User: A phenylalanine stands out on a strand of my target, a type 12 methyltransferase from Methylorubrum populi. How does my nanobody meet it?

Target: MYYNTARDDCANLNMIVDEAIPDRRSLRMLEFASGYGRMTRFLAARDDRYKMTACDIHPQAVEFVSQKLKIPAFVSNSVPEKLDISGRFDCVFTLSFFTHVPLSTWFRWLEKLWSLVDVGGLLIFTTHGHVTHQLREPNIPIVDGFGFRSGSEQHDLDQDEFGTTYSLPEFVVQQIRKLPNSRIQSFREGLWFGHQDAYCILKLPN

Starting nanobody: DVQLVESGGGLVQPGGSLRLSCAASESIAKIPLMAWYRQGPGEQRELVAVIAKNGATYYADSVKGRFTISRDNAKNMVYLLMSNLRPEDTAVYYCNRMSGSPWGQGTQVTVSS

A model of the two together, with the target as the first chain:
Amino acid sequence: MYYNTARDDCANLNMIVDEAIPDRRSLRMLEFASGYGRMTRFLAARDDRYKMTACDIHPQAVEFVSQKLKIPAFVSNSVPEKLDISGRFDCVFTLSFFTHVPLSTWFRWLEKLWSLVDVGGLLIFTTHGHVTHQLREPNIPIVDGFGFRSGSEQHDLDQDEFGTTYSLPEFVVQQIRKLPNSRIQSFREGLWFGHQDAYCILKLPN
Amino acid sequence: DVQLVESGGGLVQPGGSLRLSCAASESIAKIPLMAWYRQGPGEQRELVAVIAKNGATYYADSVKGRFTISRDNAKNMVYLLMSNLRPEDTAVYYCNRMSGSPWGQGTQVTVSS
């Protein structure tokens, strides 16, 4: 793992947050699909900026983050509606999660993560957009801004199985349109890893 | 180095219409999202409308049904047709590729009786 890469990722996130809600301190941040805490530990080192909570599908990763890194962490769920996280957050952030989500659950995940954002708060996520598609797999078909390639290493496929997902800006904008009280705050093409797009959505009061 | 220049603002009565234009210094055909923002007196800049290169659109609730965003890739132009204008639509309007800075000078729209 690149410590330099984790630093760059944290700088990207900080820039997006600072642009959207400047001068805010002690932000309750949920990092969704945090893995073994590659970014989490560096974000938590900013005591006066973020109050970190981590969430990941793998119990071993959650155990590592909670026990070794001493950061609150919860096991997620493969079904969006069964995700049981109490409370609301000032920021919900997920890196390279929607890059794996099939069409059947894509909006359901967006809607669920959105429900965890408090008023005045942010949802920040990344996608494989035009840049990633052209760079990595230009032959994968895109229909209405969406493309998907299932995992070839698995023998028992499921309709909700994760894979490799391309969610072009035209698709993503149409999904965000369905969220209540939402406003697209920013969009950065190719910001993450030199190829993934980043979206920031602000939750407005009723 | 894409420069975006806004024009078409002015003084208009409530209920009136106005068409804003955004001229790009380079081709916009491959720019995935183009947008209009506005900033009223003492307010934060806010998103008004978005258009994707395939024609898909997004509108803020406050302007939905009254404003129409369009793009003409051949002319490198983005437009905002504003209808049924209200005093609360008074603002400086900005065109942007949703990247944030840099911002243009904008074009002033004033809706006053």

Expert: The binder's Pro32 and Leu33 in CDR1 and Met98 in CDR3 gather around that residue, Phe187. CDR2 lies mainly along the target helix spanning Pro169 to Arg177, and framework Glu46 forms a salt bridge with the target's Arg183. Numbering is sequential along each chain, with no antibody scheme. All structures and binding effects here are computed, not measured.

User: Each round mutates the template, meaning the best binder so far. Tell me whether K53L/T57I leaves binding better or worse.

Expert: Worse, by prediction. In CDR2, Lys53 rests against the target's His130, while Thr57's backbone hydrogen-bonds to Gln174 and Arg177. Leu53 only grazes His130, and Ile57 loses those bonds and just brushes Gln174. The loop may have shifted, though either mutation could be responsible. The starting design remains the template.

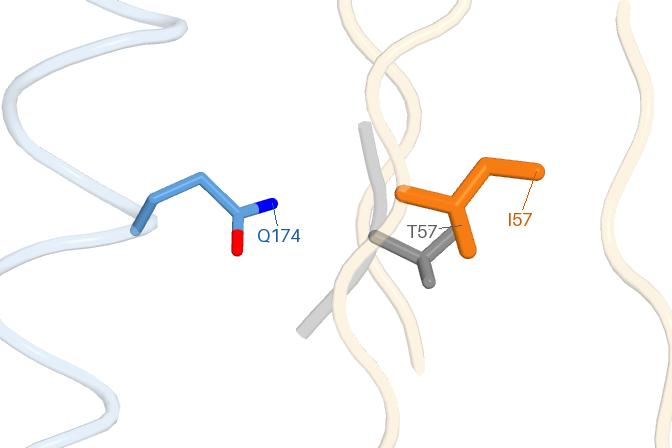
T57I beside the target's Gln174, with the old side chain gray, the new one orange and target residues blue. Throughout, dashed lines are the polar contacts of just the one model drawn; some don't hold up in repeat predictions, and the text doesn't count them.

User: Does A52L weaken binding?

Expert: Yes, the predicted loss is large. Ala52 in CDR2 sits against Glu170 on the target helix. With leucine, no reliable binding arrangement emerges, so there are no new contacts to read. Its longer side chain may need more room than the helix allows.

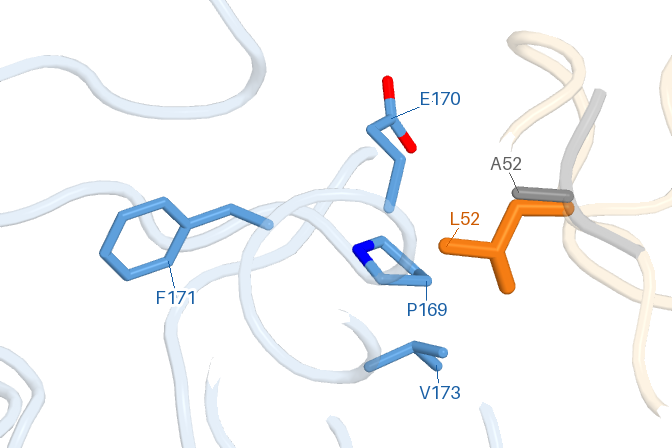
A52L laid onto the template's pose, with the target's Pro169, Glu170 and Val173.

User: I'm thinking about L33W. Worth it?

Expert: Probably not; binding is predicted to fall sharply. The binder's Leu33 nestles among the target's Pro169, Val173 and Phe187, a hydrophobic patch between helix and strand. Tryptophan suits that chemistry, but the variant finds no dependable fit, perhaps because the double ring is too big.

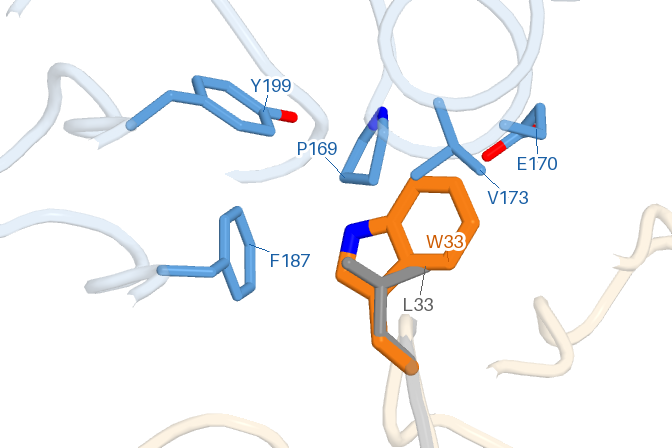
W33 from L33W laid onto the template's pose, near the target's Pro169, Val173 and Phe187.

User: I'm worried P32G/R97T might wreck binding. Should I be?

Expert: Yes, binding is predicted to worsen greatly. Pro32 leans on the target's Pro169, Phe187 and Glu189, and Arg97 in CDR3 lightly touches the last two. The variant's placement is uncertain. Glycine gives up a side chain, and threonine removes a positive charge near Glu189; either could matter.

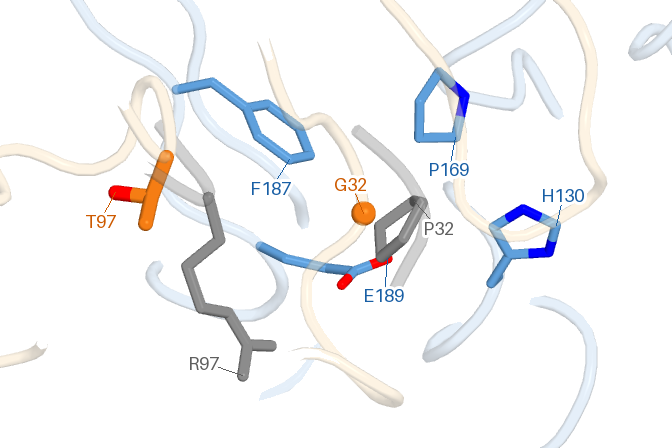
P32G/R97T with the target's Pro169, Phe187 and Glu189.

User: Characterise the effect of P32Y/S99T on binding.

Expert: Strongly unfavourable in the prediction. Tyrosine puts a large ring where compact Pro32 meets the target's Pro169 and Phe187. Threonine adds a methyl to CDR3's Ser99, which skims Phe187 and Arg188. No trustworthy complex results. Crowding at 32 is plausible, but this round cannot separate the mutations.

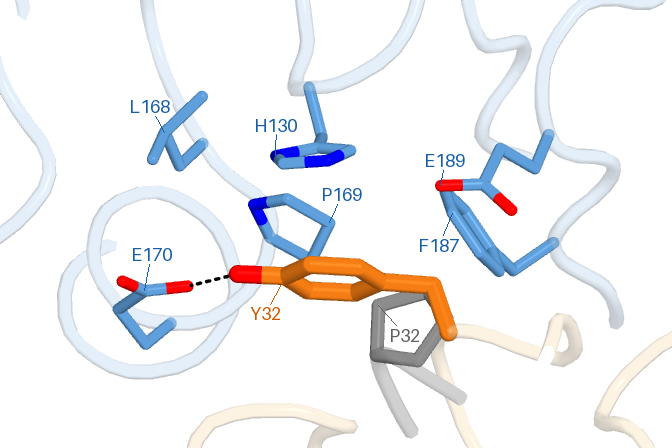
P32Y among the target's His130, Pro169, Phe187 and Glu189.

User: Does M98A leave the binder better or worse off than the template?

Expert: Far worse, as modelled. Met98 lies against the target's Ile184 and Phe187, and its backbone hydrogen-bonds to that of Phe187. Alanine could still make that bond, yet the variant has no clear docking position. This suggests the side chain needs enough length to reach along the strand.

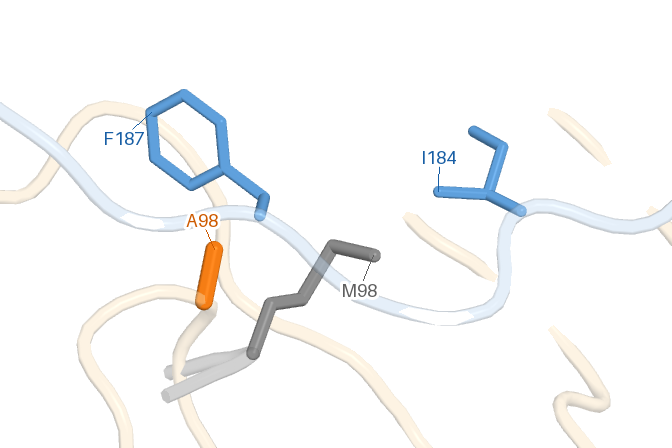
M98A laid onto the template's pose, beside the target's Ile184 and Phe187.

User: Does L33Y/Y58E weaken binding?

Expert: Yes, severely, according to the prediction. Tyr58 in CDR2 covers the target's Val173, Arg177 and Ile184 and hydrogen-bonds to the Ser182 backbone. Glutamate sacrifices that broad ring, while Tyr33 brings a hydroxyl to Leu33's hydrophobic patch. Without a credible model of the complex, neither can be singled out.

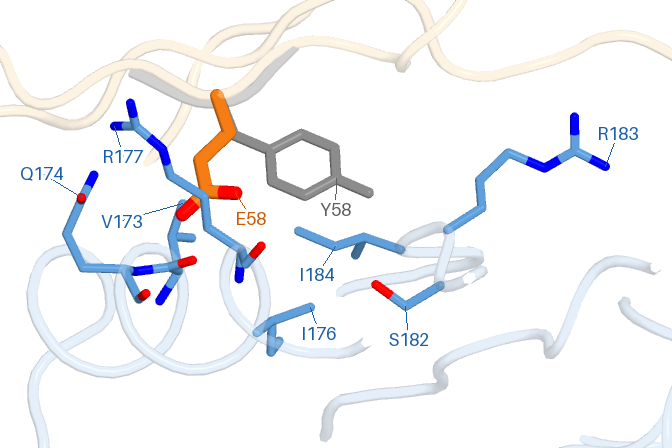
Y58E laid onto the template's pose, with the target's Val173, Arg177, Ser182 and Ile184.

User: Is A52I worth considering?

Expert: Probably not; binding is expected to fall, though less than with leucine. Ala52's contact with the target's Glu170 gives way to an uncertain arrangement. Isoleucine is as large as leucine but branches nearer the backbone, so shape may matter here as well as size.

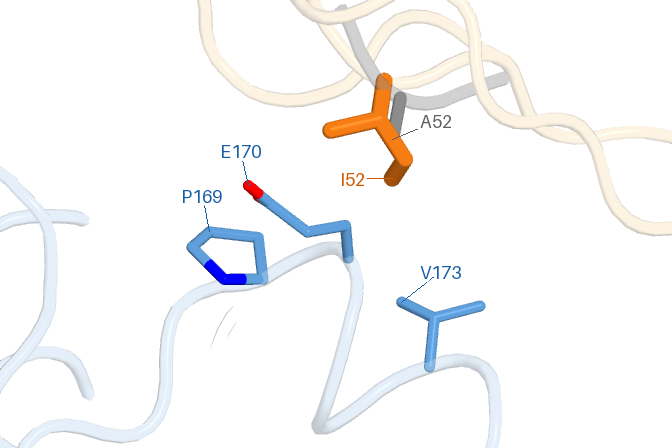
A52I next to the target's Pro169, Glu170 and Val173.

User: Should I worry about P32Y/A56G?

Expert: Yes, a steep decline is predicted, with no convincing fit. Tyrosine again replaces Pro32 beside the target's Phe187, and glycine removes the methyl that CDR2's Ala56 sets against Gln174. Two poor results casts suspicion on Tyr32, although it has a companion mutation each time.

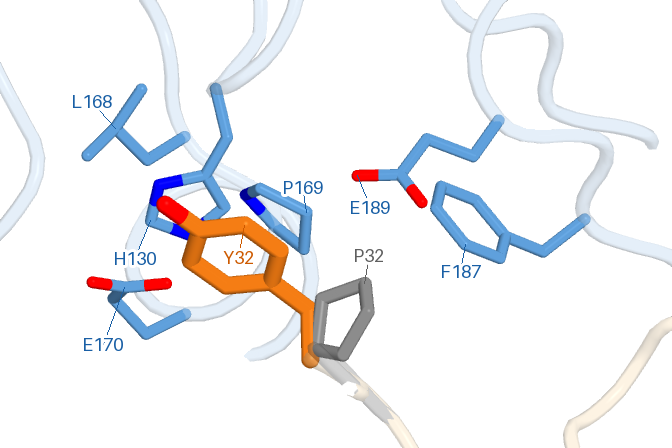
P32Y laid onto the template's pose, near the target's Pro169, Phe187 and Glu189.

User: How would you characterise A56P/S99P?

Expert: Very unfavourable: modelled binding suffers badly. Ala56 touches the target's Gln174, Ser99 brushes Phe187 and Arg188, and the variant has no settled position. Proline restricts the backbone and removes its hydrogen-bond donor, which could distort either loop.

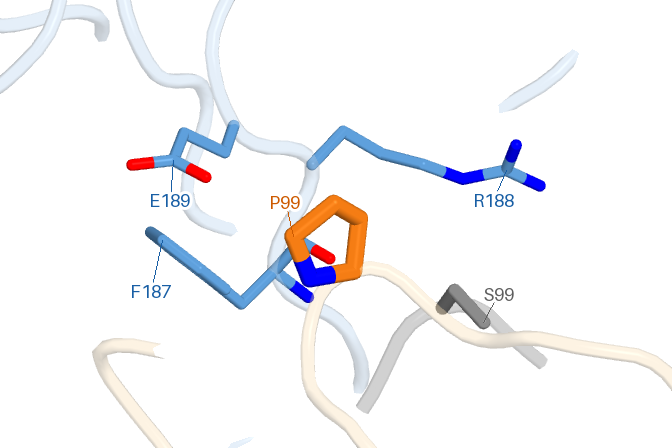
S99P laid onto the template's pose, beside the target's Phe187, Arg188 and Glu189.

User: Tell me whether P32R/K53S makes binding better or worse.

Expert: Much worse, the prediction says. Arginine might seem a good partner for the target's Glu189, but it is far longer than Pro32, and serine shortens the side chain that reaches His130. No reliable complex appears, so the contacts cannot apportion the loss.

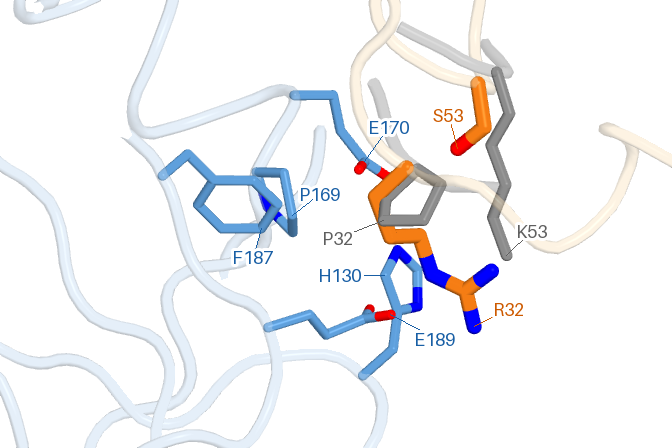
P32R/K53S with the target's His130, Glu170 and Glu189.

User: Does K53F weaken binding?

Expert: Yes, computed binding drops heavily. Phenylalanine could in principle stack on the target's His130, which Lys53 touches, but its placement is unresolved. Lysine's flexibility, or its charge near the acidic Glu170, may suit this spot better.

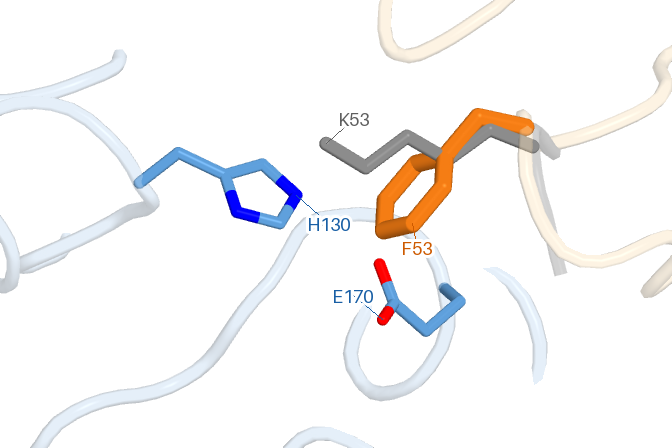
K53F near the target's His130 and Glu170.

User: I'm thinking about P32L. Worth it?

Expert: Probably not; a major loss is predicted. Leucine keeps Pro32's hydrophobic character, yet nothing dependable replaces the contacts with the target's Pro169, Phe187 and Glu189. As a lone mutation, it supports the idea that space here is tight.

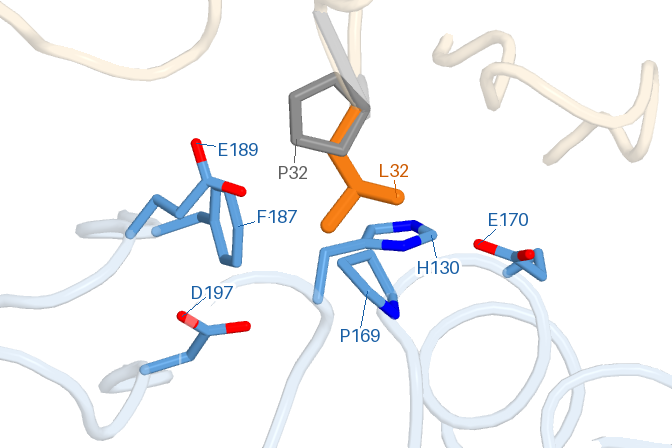
P32L laid onto the template's pose, among the target's Pro169, Phe187 and Glu189.

User: I'm worried A56V might wreck binding. Should I be?

Expert: No, it is predicted to enhance it. Val56 keeps Ala56's contact with the target's Gln174 and also reaches Glu170, a helical turn away. Its extra methyls probably fill space against the carbon stems of these polar side chains. A56V joins the template.

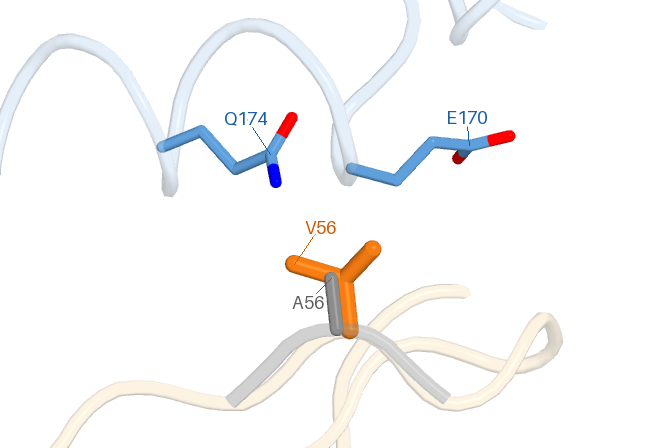
A56V against the target's Glu170 and Gln174.

User: Characterise the effect of P32H.

Expert: Markedly unfavourable, as computed. Histidine could hydrogen-bond to the target's Glu189, but the variant docks nowhere convincingly. Like leucine, it is bulkier than Pro32 and may not fit beside Pro169 and Phe187. The template keeps A56V alone.

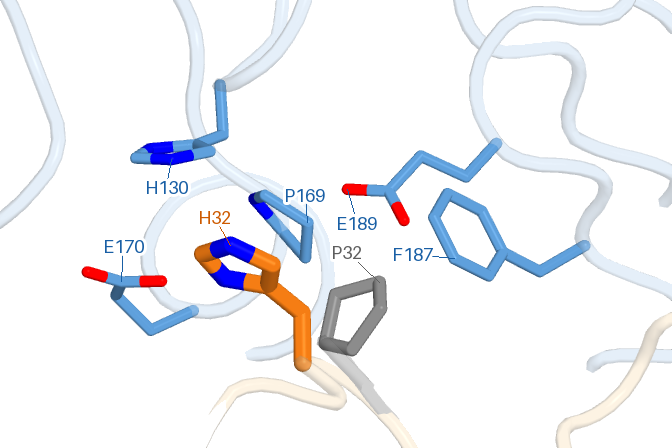
P32H with the target's His130, Pro169, Phe187 and Glu189.

User: Does P32S/A52V leave binding better or worse?

Expert: Better, by prediction. Ser32 retains proline's contacts with the target's Pro169 and Phe187 and now hydrogen-bonds to Glu189. Val52 extends alanine's reach from Glu170 to Pro169 and Val173, while the binder's Leu33 loses touch with Val173. Valine, a carbon smaller than leucine or isoleucine, may fill the gap without crowding. The gain belongs to the pair, and both enter the template.

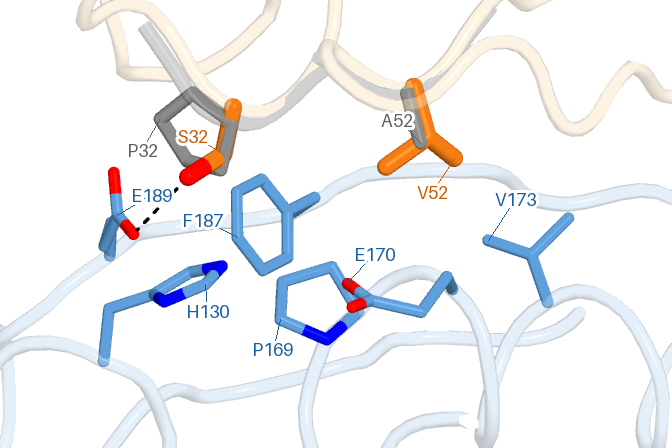
P32S/A52V with the target's Pro169, Glu170, Val173 and Glu189.

User: Does L33F/M98Q weaken binding?

Expert: No, it is predicted to strengthen it. Leu33 touches the target's Pro169 and Phe187; Phe33 meets Val173 and Phe187, offering an aromatic ring smaller than tryptophan's and without tyrosine's hydroxyl. Met98, which in this template rests on Ile184, becomes a similarly long glutamine lying against Phe187 and Arg188.

Other contacts shift too. The binder's Ser32 trades its hydrogen bond to Glu189 for one to His130, and framework Gln44 gains a bond to the Glu19 backbone and contact with Pro22. The binder's Leu47 leaves Arg183, and Lys53 leaves His130. Neither mutation can claim the credit alone, and both are carried forward.

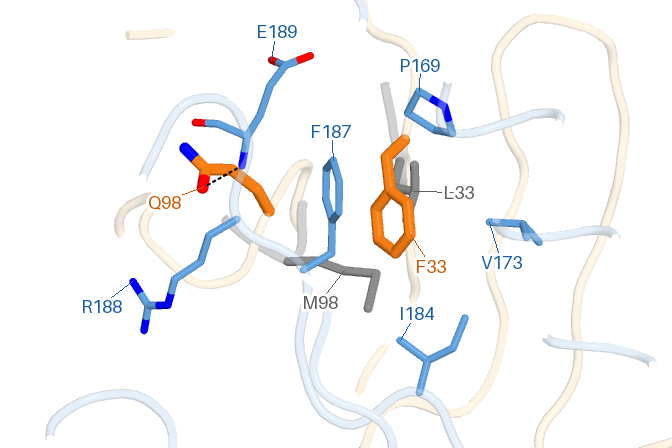
L33F/M98Q with the target's Val173, Ile184, Phe187 and Arg188.

User: What about S32E/V52S? Worth it?

Expert: Probably not; binding is expected to fall a long way, and the variant's position is unclear. Ser32 hydrogen-bonds to the target's His130 and Glu170 and touches Pro169. Glutamate adds length and negative charge near Glu170 and Glu189, while serine surrenders Val52's hydrophobic fit against Pro169, Glu170 and Val173. Either could hurt, and the template is unchanged.

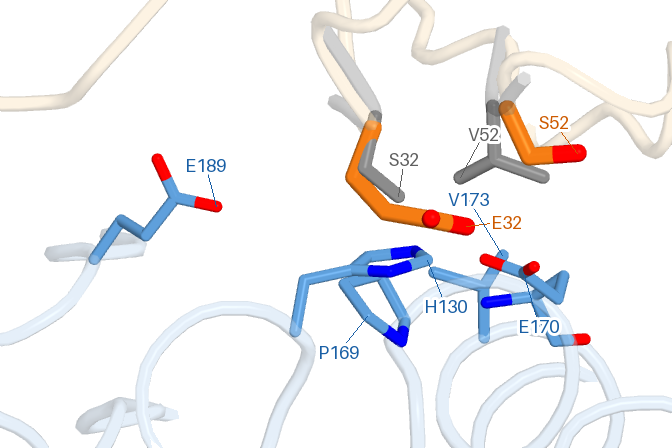
S32E/V52S laid onto the template's pose, with the target's His130, Pro169, Glu170 and Val173.

User: Which design comes out best overall?

Expert: The one carrying P32S/L33F/A52V/A56V/M98Q. It is predicted to bind far better than the starting nanobody, and its interface is modelled with confidence.

Final nanobody: DVQLVESGGGLVQPGGSLRLSCAASESIAKISFMAWYRQGPGEQRELVAVIVKNGVTYYADSVKGRFTISRDNAKNMVYLLMSNLRPEDTAVYYCNRQSGSPWGQGTQVTVSS

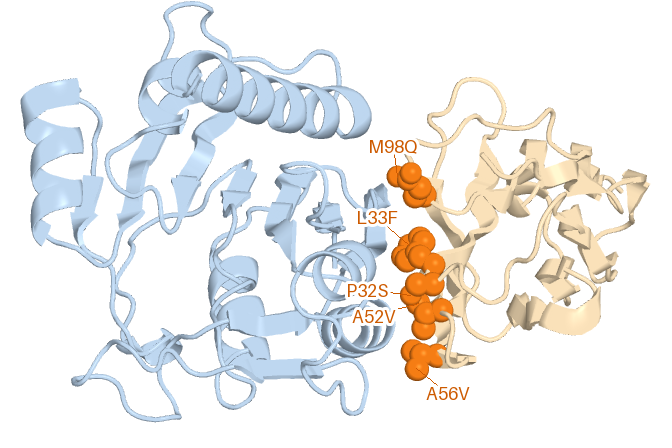
The final complex, with the target pale blue, the binder pale orange and the side chains that differ from the start as orange spheres.

User: So what does this target want from a binder?

Expert: The predictions favor close coverage of the helix and its neighbouring strand. Along the helix, that means a small residue at binder position 32, where serine bonds to His130 and Glu170, and compact valines at 52 and 56. Across Val173 and Phe187, they favor phenylalanine at 33, paired with a long side chain such as glutamine at 98. Of these mutations, only A56V is shown to help on its own.

The final model also keeps the binder's Tyr58 over Val173, Arg177 and Ile184, Thr57's backbone bonded to Arg177, and Ser99 bonded to the Phe187 backbone. Salt bridges link binder Glu46 to Arg183 and binder Arg97 to Glu189.

The predictions disfavor bulky residues at 32, leucine or isoleucine at 52, tryptophan at 33, phenylalanine at 53 and alanine at 98. Glycine and new prolines in the loops also look risky, though that evidence comes only from paired mutations.